# Mutations in a minibinder against a Streptobacillus peptidoglycan peptidase

The target was a peptidoglycan peptidase from Streptobacillus.

Target sequence: MKKILLMVTMFFSFNVYSYNFDNYHWYTFKHVSKNIPKLKPFDIIVLSKGSDITQQFGHLFILNRDKKLVEIKGLEDYFSDNPIYSFSHIENRKISVLRYKKMTSELEDEIDRILPKYYNKKYNIFVGNDPDNLYAYCSNFVFNIFLEASRNLNIDEIELVKNKYPILPFNFLDSKELENIYLGEE

Starting binder sequence: DELEEFLDRAEDKLEALLRSKVGPENFEERAIAYLSSEEGQEELIEFLQKMHEQYQKFENGEEPDFN

Co-folded model of the target and the binder:
Amino acid sequence: MKKILLMVTMFFSFNVYSYNFDNYHWYTFKHVSKNIPKLKPFDIIVLSKGSDITQQFGHLFILNRDKKLVEIKGLEDYFSDNPIYSFSHIENRKISVLRYKKMTSELEDEIDRILPKYYNKKYNIFVGNDPDNLYAYCSNFVFNIFLEASRNLNIDEIELVKNKYPILPFNFLDSKELENIYLGEE
Amino acid sequence: DELEEFLDRAEDKLEALLRSKVGPENFEERAIAYLSSEEGQEELIEFLQKMHEQYQKFENGEEPDFN
Repeated sequence: MKKILLMVTMFFSFNVYSYNFDNYHWYTFKHVSKNIPKLKPFDIIVLSKGSDITQQFGHLFILNRDKKLVEIKGLEDYFSDNPIYSFSHIENRKISVLRYKKMTSELEDEIDRILPKYYNKKYNIFVGNDPDNLYAYCSNFVFNIFLEASRNLNIDEIELVKNKYPILPFNFLDSKELENIYLGEE
Repeated sequence: DELEEFLDRAEDKLEALLRSKVGPENFEERAIAYLSSEEGQEELIEFLQKMHEQYQKFENGEEPDFN
């Protein structure tokens, strides 16, 4: 149990030294929860690393239609959705909001339609980026959602990041397909 | 069962790798420090890529190689 968890929790520290985090807008969960009207469904939320041993890497959420945070944390957990304010007690990690630049209502509706099947997927760090896989991990599930939705709509495939394996949460910060959303000064 | 066995063997390999880098003393603390370093992050990515290849064999019914 703990040894599997240790392996998984150490995964996403890569790129800390490759990114200038000052180039992005970082906010507490509390601040973001007070600015929900500035958010849109399916915004992508990047979580900074924390001080705890299990937090030495980034993490990724996507907002669902109701602007709740959808995530899968690791082995033994399932996908869950929770309101942003339920994370307001977290002070040592900040989040950055990213938005797909070419979002349309048709794409929103398709993402909304496919998202529930992800609630049935299980965590597996070793899988590829195949939306039909029964498994996903904390960052590639967001990649897979946009890829699948674009395929289903018969439009140009959306690849949010160019990385193949592993996809890391911080790779999304550098995506040319996403814009970083300003939520005012904290 | 079979997935859990794959994960256990992959974890054993990762632990062995980390112990070879930081030794036995204060392993948990030193392993975390190593993985937070640039060298440790590169090693972790290489390890994950190797296990990803073996997982693809496992998915196709082939015997994975953890050596």

All structures and changes in binding reported here were predicted by computation, and none was measured.

Round 1. Carrying Q49R, the binder was predicted to bind much like the starting design, which remained the reference (the best design so far). In helix 3, Q49 had hydrogen-bonded to the backbone of target Y165 and rested against Y165 and P166. Arginine kept the bond, gave up that packing and placed its positive charge near target K164, while binder I45 lost contact with target F14. The preserved backbone bond may explain why these changes were tolerated.

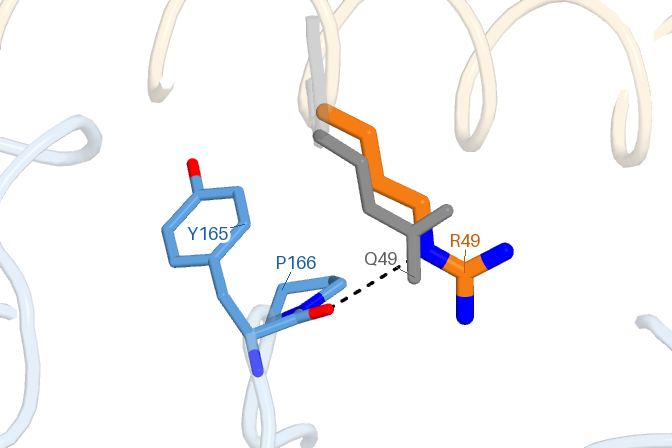
Q49R beside target Y165 and P166, with the old side chain in gray, the new one in orange and target residues in blue. Each close-up shows one of several predicted models, with close polar atoms joined by dashes; some don't hold up in repeat predictions, and the text doesn't count them.

Round 2. For this binder, E11D helped predicted binding, and the variant became the reference. In helix 1, E11 had lain against target K3 and I4 and hydrogen-bonded to their backbone. Aspartate bonded instead to the backbone of target I4 and L5 and packed against K2, I4 and L5. Backbone NH groups at the start of a helix are natural partners for a carboxylate, and the shorter side chain probably met them with better geometry.

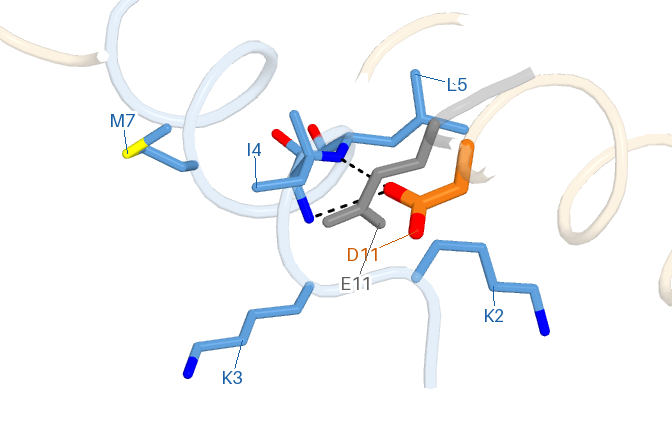
E11D with target K2, K3, I4, L5 and M7.

Round 3. I45K, within the binding face of helix 3, disfavored modelled binding and was discarded. Isoleucine had touched target F14 and P166, whereas lysine reached only F14, and binder Q49 stopped packing against target Y165. A branched hydrocarbon probably suited this nonpolar patch better than a flexible, charged chain.

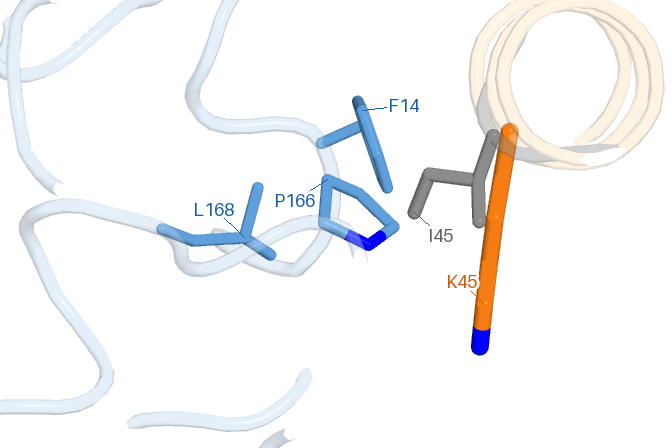
I45K with target F14, P166 and L168.

Round 4. When the binder took on Q41R, the result was a predicted loss of binding, so the reference stood. Q41, in helix 3, had packed against target F14 and hydrogen-bonded to the backbone of N15. Arginine touched both residues but bonded to the F14 backbone instead. Elsewhere, binder L14 gained contact with target V8, and binder S36 lost its bond to the backbone of target I53. The longer side chain may have shifted the local fit unfavorably.

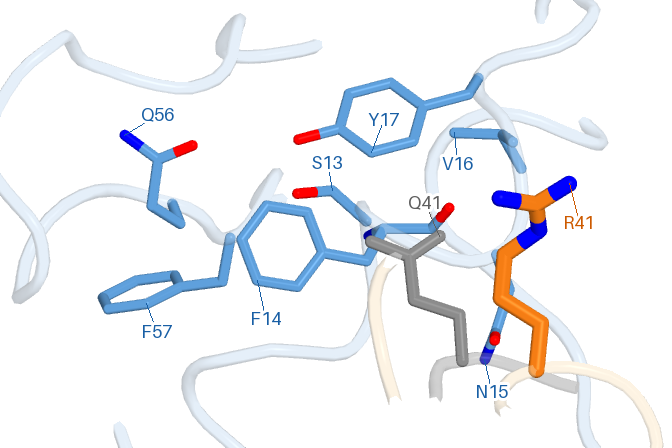
Q41R beside target residues S13 to Y17, Q56 and F57.

Round 5. Carrying E59N, the binder was computed to bind far worse than the reference, and E59 was retained. This helix 3 glutamate had formed a hydrogen bond with target N133, while the shorter, neutral asparagine found no lasting partner. The penalty could have reflected the missing bond, the missing negative charge or both.

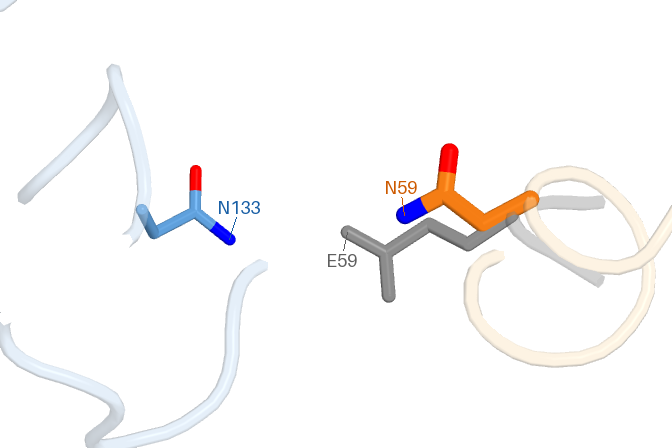
E59N with target N133.

Round 6. For this binder, S37V was about neutral for predicted binding and was not adopted. S37, in the loop between helices 2 and 3, had only grazed target Y17, and valine made no persistent contact. Binder S36 also lost contact with target Q56, binder Q49 with target P166, and binder Q41 lost its bond to the target N15 backbone. The contacts did not explain why these losses cost so little.

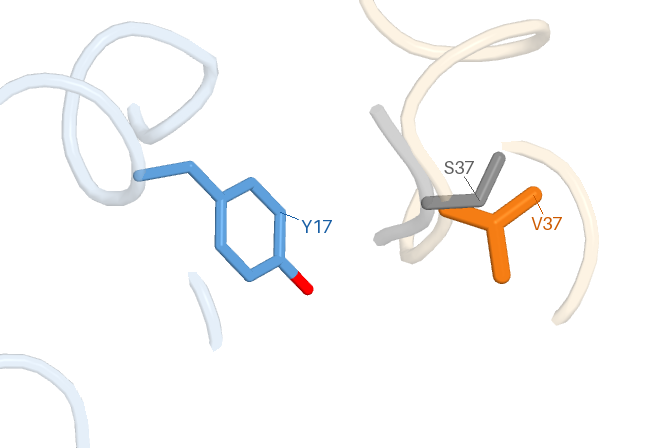
S37V with target Y17.

Round 7. E4D, within the binding region of helix 1, favored predicted binding and joined D11 in the new reference. Both glutamate and aspartate formed a salt bridge with target K2, so no new contact accounted for the gain. One possibility is that the shorter side chain gave up less freedom of movement in making the same ion pair.

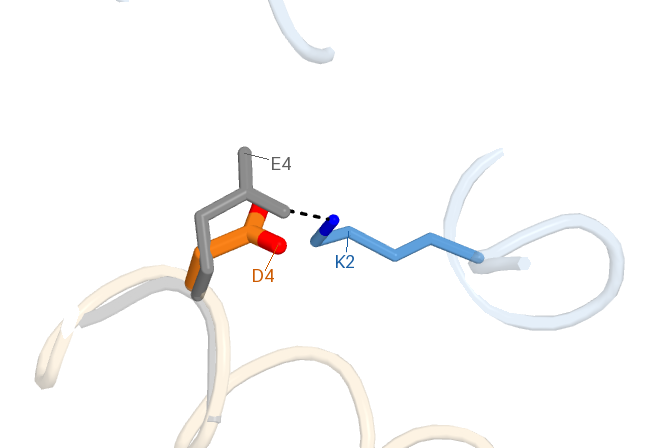
E4D with target K2.

Round 8. When the binder took on E15D, L35E and Y55F together, the result was a large predicted loss of binding, and none was kept. In helix 1, D15 lacked the contact that E15 had made with target I4. In helix 2, L35 had lightly touched target M7, V8 and F14, whereas E35 brushed only M7. In helix 3, F55 still lay against target F126 and V127 but, lacking the hydroxyl, lost the hydrogen bond to N124. That loss and the new charge beside a nonpolar surface were both plausible causes, but the three effects could not be separated.

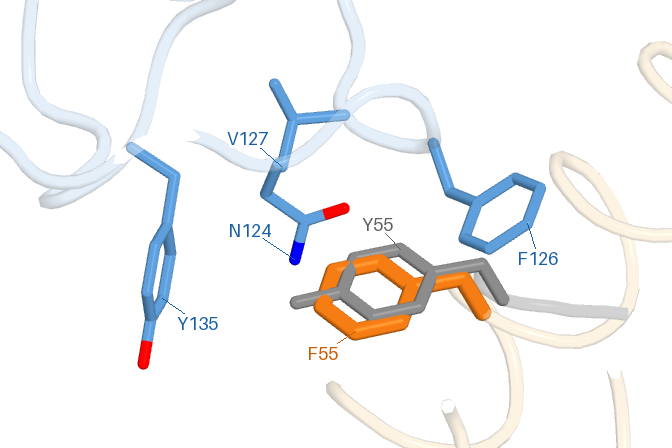
Y55F with target N124, F126, V127 and Y135.

Round 9. Carrying D4E, D11I and Q41M, the binder was predicted to bind far worse than the reference, which was left unchanged. The variant could not be placed reliably on the target, so its contacts were unknown. D4E reversed the previous gain, and neither isoleucine nor methionine was suited to replacing the hydrogen bonds from binder D11 to the target backbone at I4 and L5, or from binder Q41 to that at N15. No single mutation could be blamed.

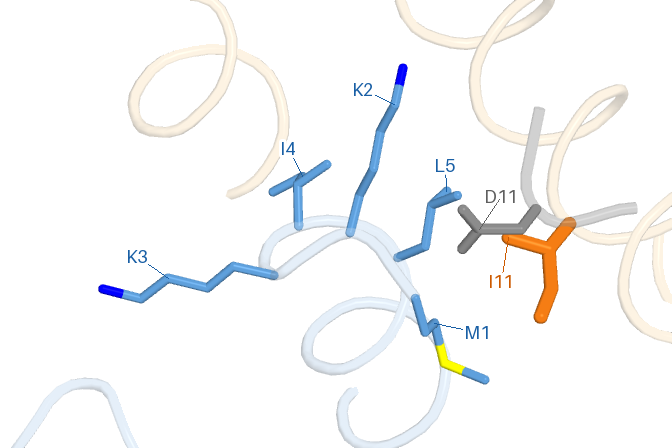
D11I with target residues M1 to L5.

Round 10. For this binder, P24S hindered computed binding and was dropped. Neither residue, in the loop between helices 1 and 2, made lasting contact with the target, although binder Q41 ceased to pack against target F14. The effect was presumably indirect: proline restricts the backbone and may have helped hold the helices in position.

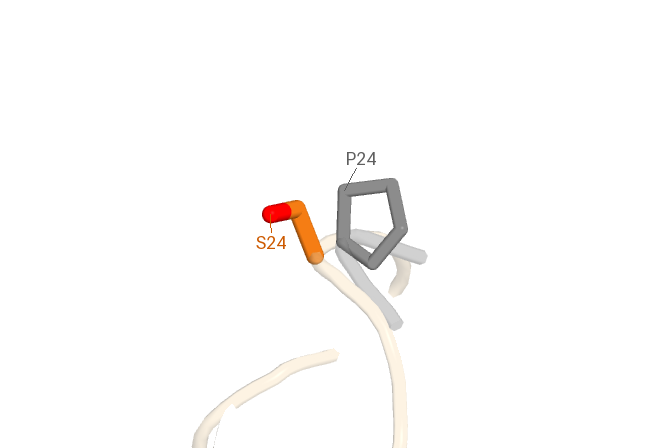
P24S, with no target residue near enough to be drawn.

Round 11. H52Q, within the binding face of helix 3, strongly disfavored predicted binding and was rejected. Histidine had hydrogen-bonded to the backbone of target F126 while resting on Y165. Glutamine touched both but made no such bond. Further along the helix, binder Y55 lost contact with target V127 and binder E59 lost its bond to target N133. The rigid imidazole ring may have held a polar group where the more flexible amide could not.

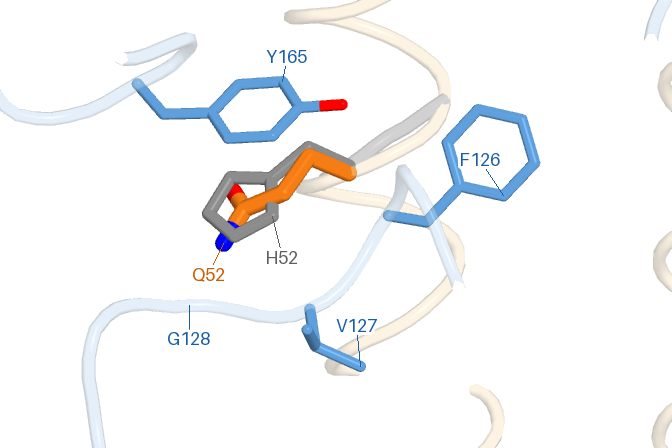
H52Q with target F126, V127, G128 and Y165.

Round 12. When the binder took on L35K, the result was a large loss of modelled binding, and leucine stayed. The light contacts of this helix 2 position with target M7, V8 and F14 gave way to equally light ones with M7 and M10. Both charges had now fared poorly here, although glutamate was tested only in combination. The site probably needed a hydrophobic residue, whether for the nonpolar target surface or for the binder's own core.

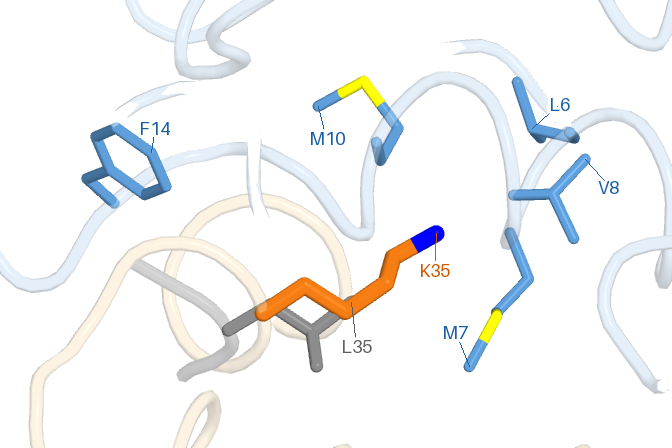
L35K with target L6, M7, V8, M10 and F14.

Round 13. Carrying E38I, the binder was expected to bind worse than the reference, and the mutation was set aside. E38, at the start of helix 3, had packed against target Y17, whereas isoleucine only skimmed N15 and Y17. Greater hydrophobicity brought no benefit beside this aromatic ring, perhaps because the branched side chain lacked the reach of glutamate.

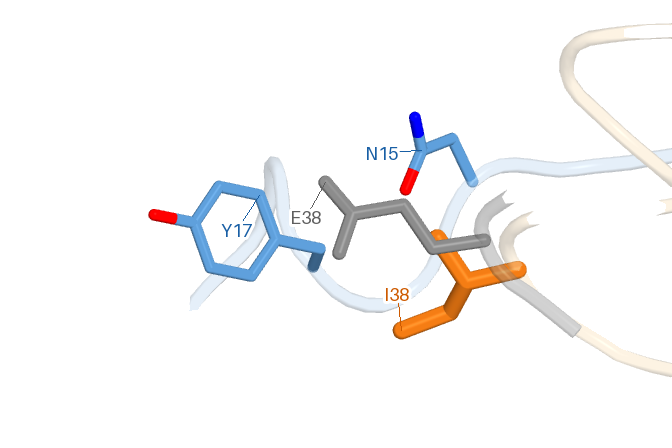
E38I with target N15 and Y17.

Round 14. For this binder, L18H greatly hindered predicted binding and was not retained. L18, in helix 1, had made marginal contact with target I4, which histidine did not sustain. Binder L7 gained contact with target L5, and binder Q41 lost its bond to the target N15 backbone. These modest changes hardly explained so large an effect, and the polar ring may also have disturbed packing among the binder's helices.

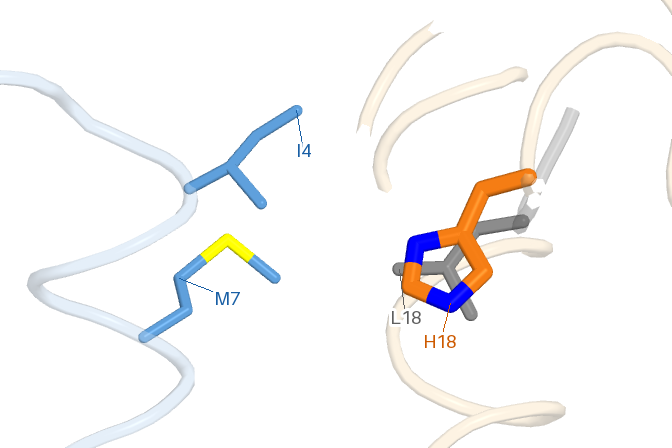
L18H with target I4 and M7.

Round 15. F27I, in helix 2 at the edge of the binding region, disfavored computed binding, leaving the reference in place. Phenylalanine had just reached target I4, while isoleucine had no stable target contact, and the bond from binder Q41 to target N15 again disappeared. Since both side chains are hydrophobic, the size or shape of the ring was probably what mattered.

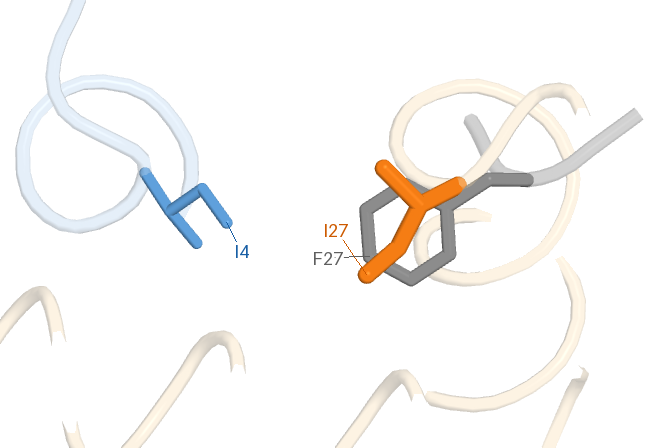
F27I with target I4.

Round 16. When the binder took on H52L, the result was a large predicted loss of binding, and histidine was again kept. No dependable arrangement of the complex emerged, so the new contacts could not be assessed. A leucine side chain cannot form the hydrogen bond that H52 made to the backbone of target F126. Together with H52Q, this suggested that neither polarity nor bulk alone could replace a ring that both made this bond and lay on target Y165.

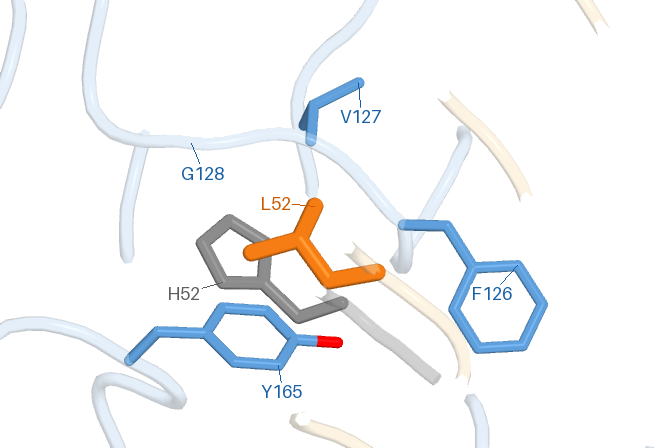
H52L with target F126, V127, G128 and Y165.

Round 17. Carrying Y55S, the binder was modelled as binding far worse than the reference, and tyrosine remained. From helix 3, Y55 had packed against target F126 and V127 and hydrogen-bonded to N124. Serine kept only a faint contact with F126. Although it also bears a hydroxyl, it was apparently too short to reach target N124 and too small to replace the ring.

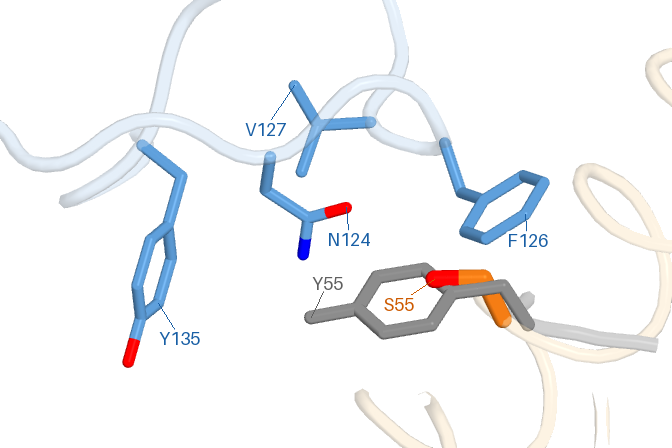
Y55S with target N124, F126, V127 and Y135.

Round 18. For this binder, L7F, R30K and Q41E together helped predicted binding, and all three entered the reference. In helix 1, L7 had touched target K2 and F126, whereas the larger F7 lay against M1, L75, N124 and F126. Position 30, in helix 2, had no lasting target contact before or after. E41 preserved the packing against target F14 and the bond to the N15 backbone, and added packing against N15. The broader aromatic contact may have contributed, but no mutation was tested alone. Binder E59 lost its bond to target N133, so that bond was dispensable in this setting.

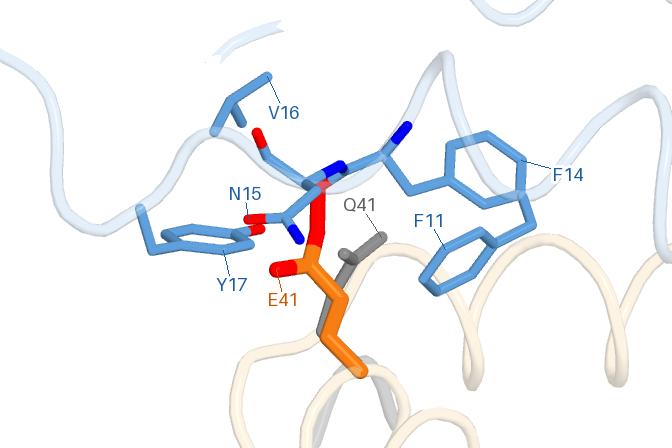
Q41E with target F11, F14, N15, V16 and Y17.

The best design came from round 18 and differed from the start by E4D, L7F, E11D, R30K and Q41E. It was predicted to bind far better than the starting design, and its interface was modelled with confidence.

Final binder sequence: DELDEFFDRADDKLEALLRSKVGPENFEEKAIAYLSSEEGEEELIEFLQKMHEQYQKFENGEEPDFN

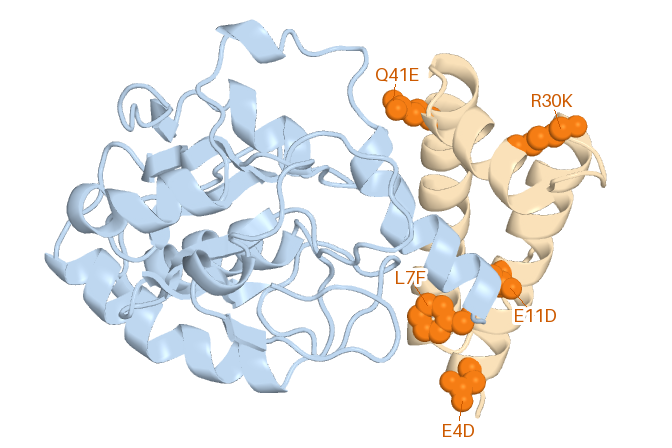
The whole final complex, with the target in pale blue, the binder in pale orange and the side chains that differ from the start as orange spheres.

Overall, the predictions favored a binder that surrounded target F126 with nonpolar and aromatic side chains, here F6, F7, A10, M51 and Y55, with binder L3 resting on target Y135. Histidine was preferred at binder position 52, where it bonded to the target F126 backbone, and tyrosine at position 55, where it combined ring packing with a bond to target N124. Binder L48, Q49 and H52 covered target Y165, and position 49 also tolerated arginine.

At the target's N-terminus, the predictions favored short acidic side chains: aspartate outperformed glutamate at binder position 4, which paired with target K2 when tested, and at position 11, which bonded to the backbone of target I4. The nonpolar target residues I4, M7, F11 and F14 were met by hydrophobic binder residues L14, A31, I32, L35, L44 and I45. At binder position 41, either glutamine or glutamate maintained the bond to the target N15 backbone.

The predictions argued against lysine at binder positions 35 and 45, arginine at 41, glutamine or leucine at 52, and serine at 55, as well as isoleucine for E38 and asparagine for E59. They also favored preserving binder L18, P24 and F27, which had little or no contact with the target but may have supported the fold that presented the interface.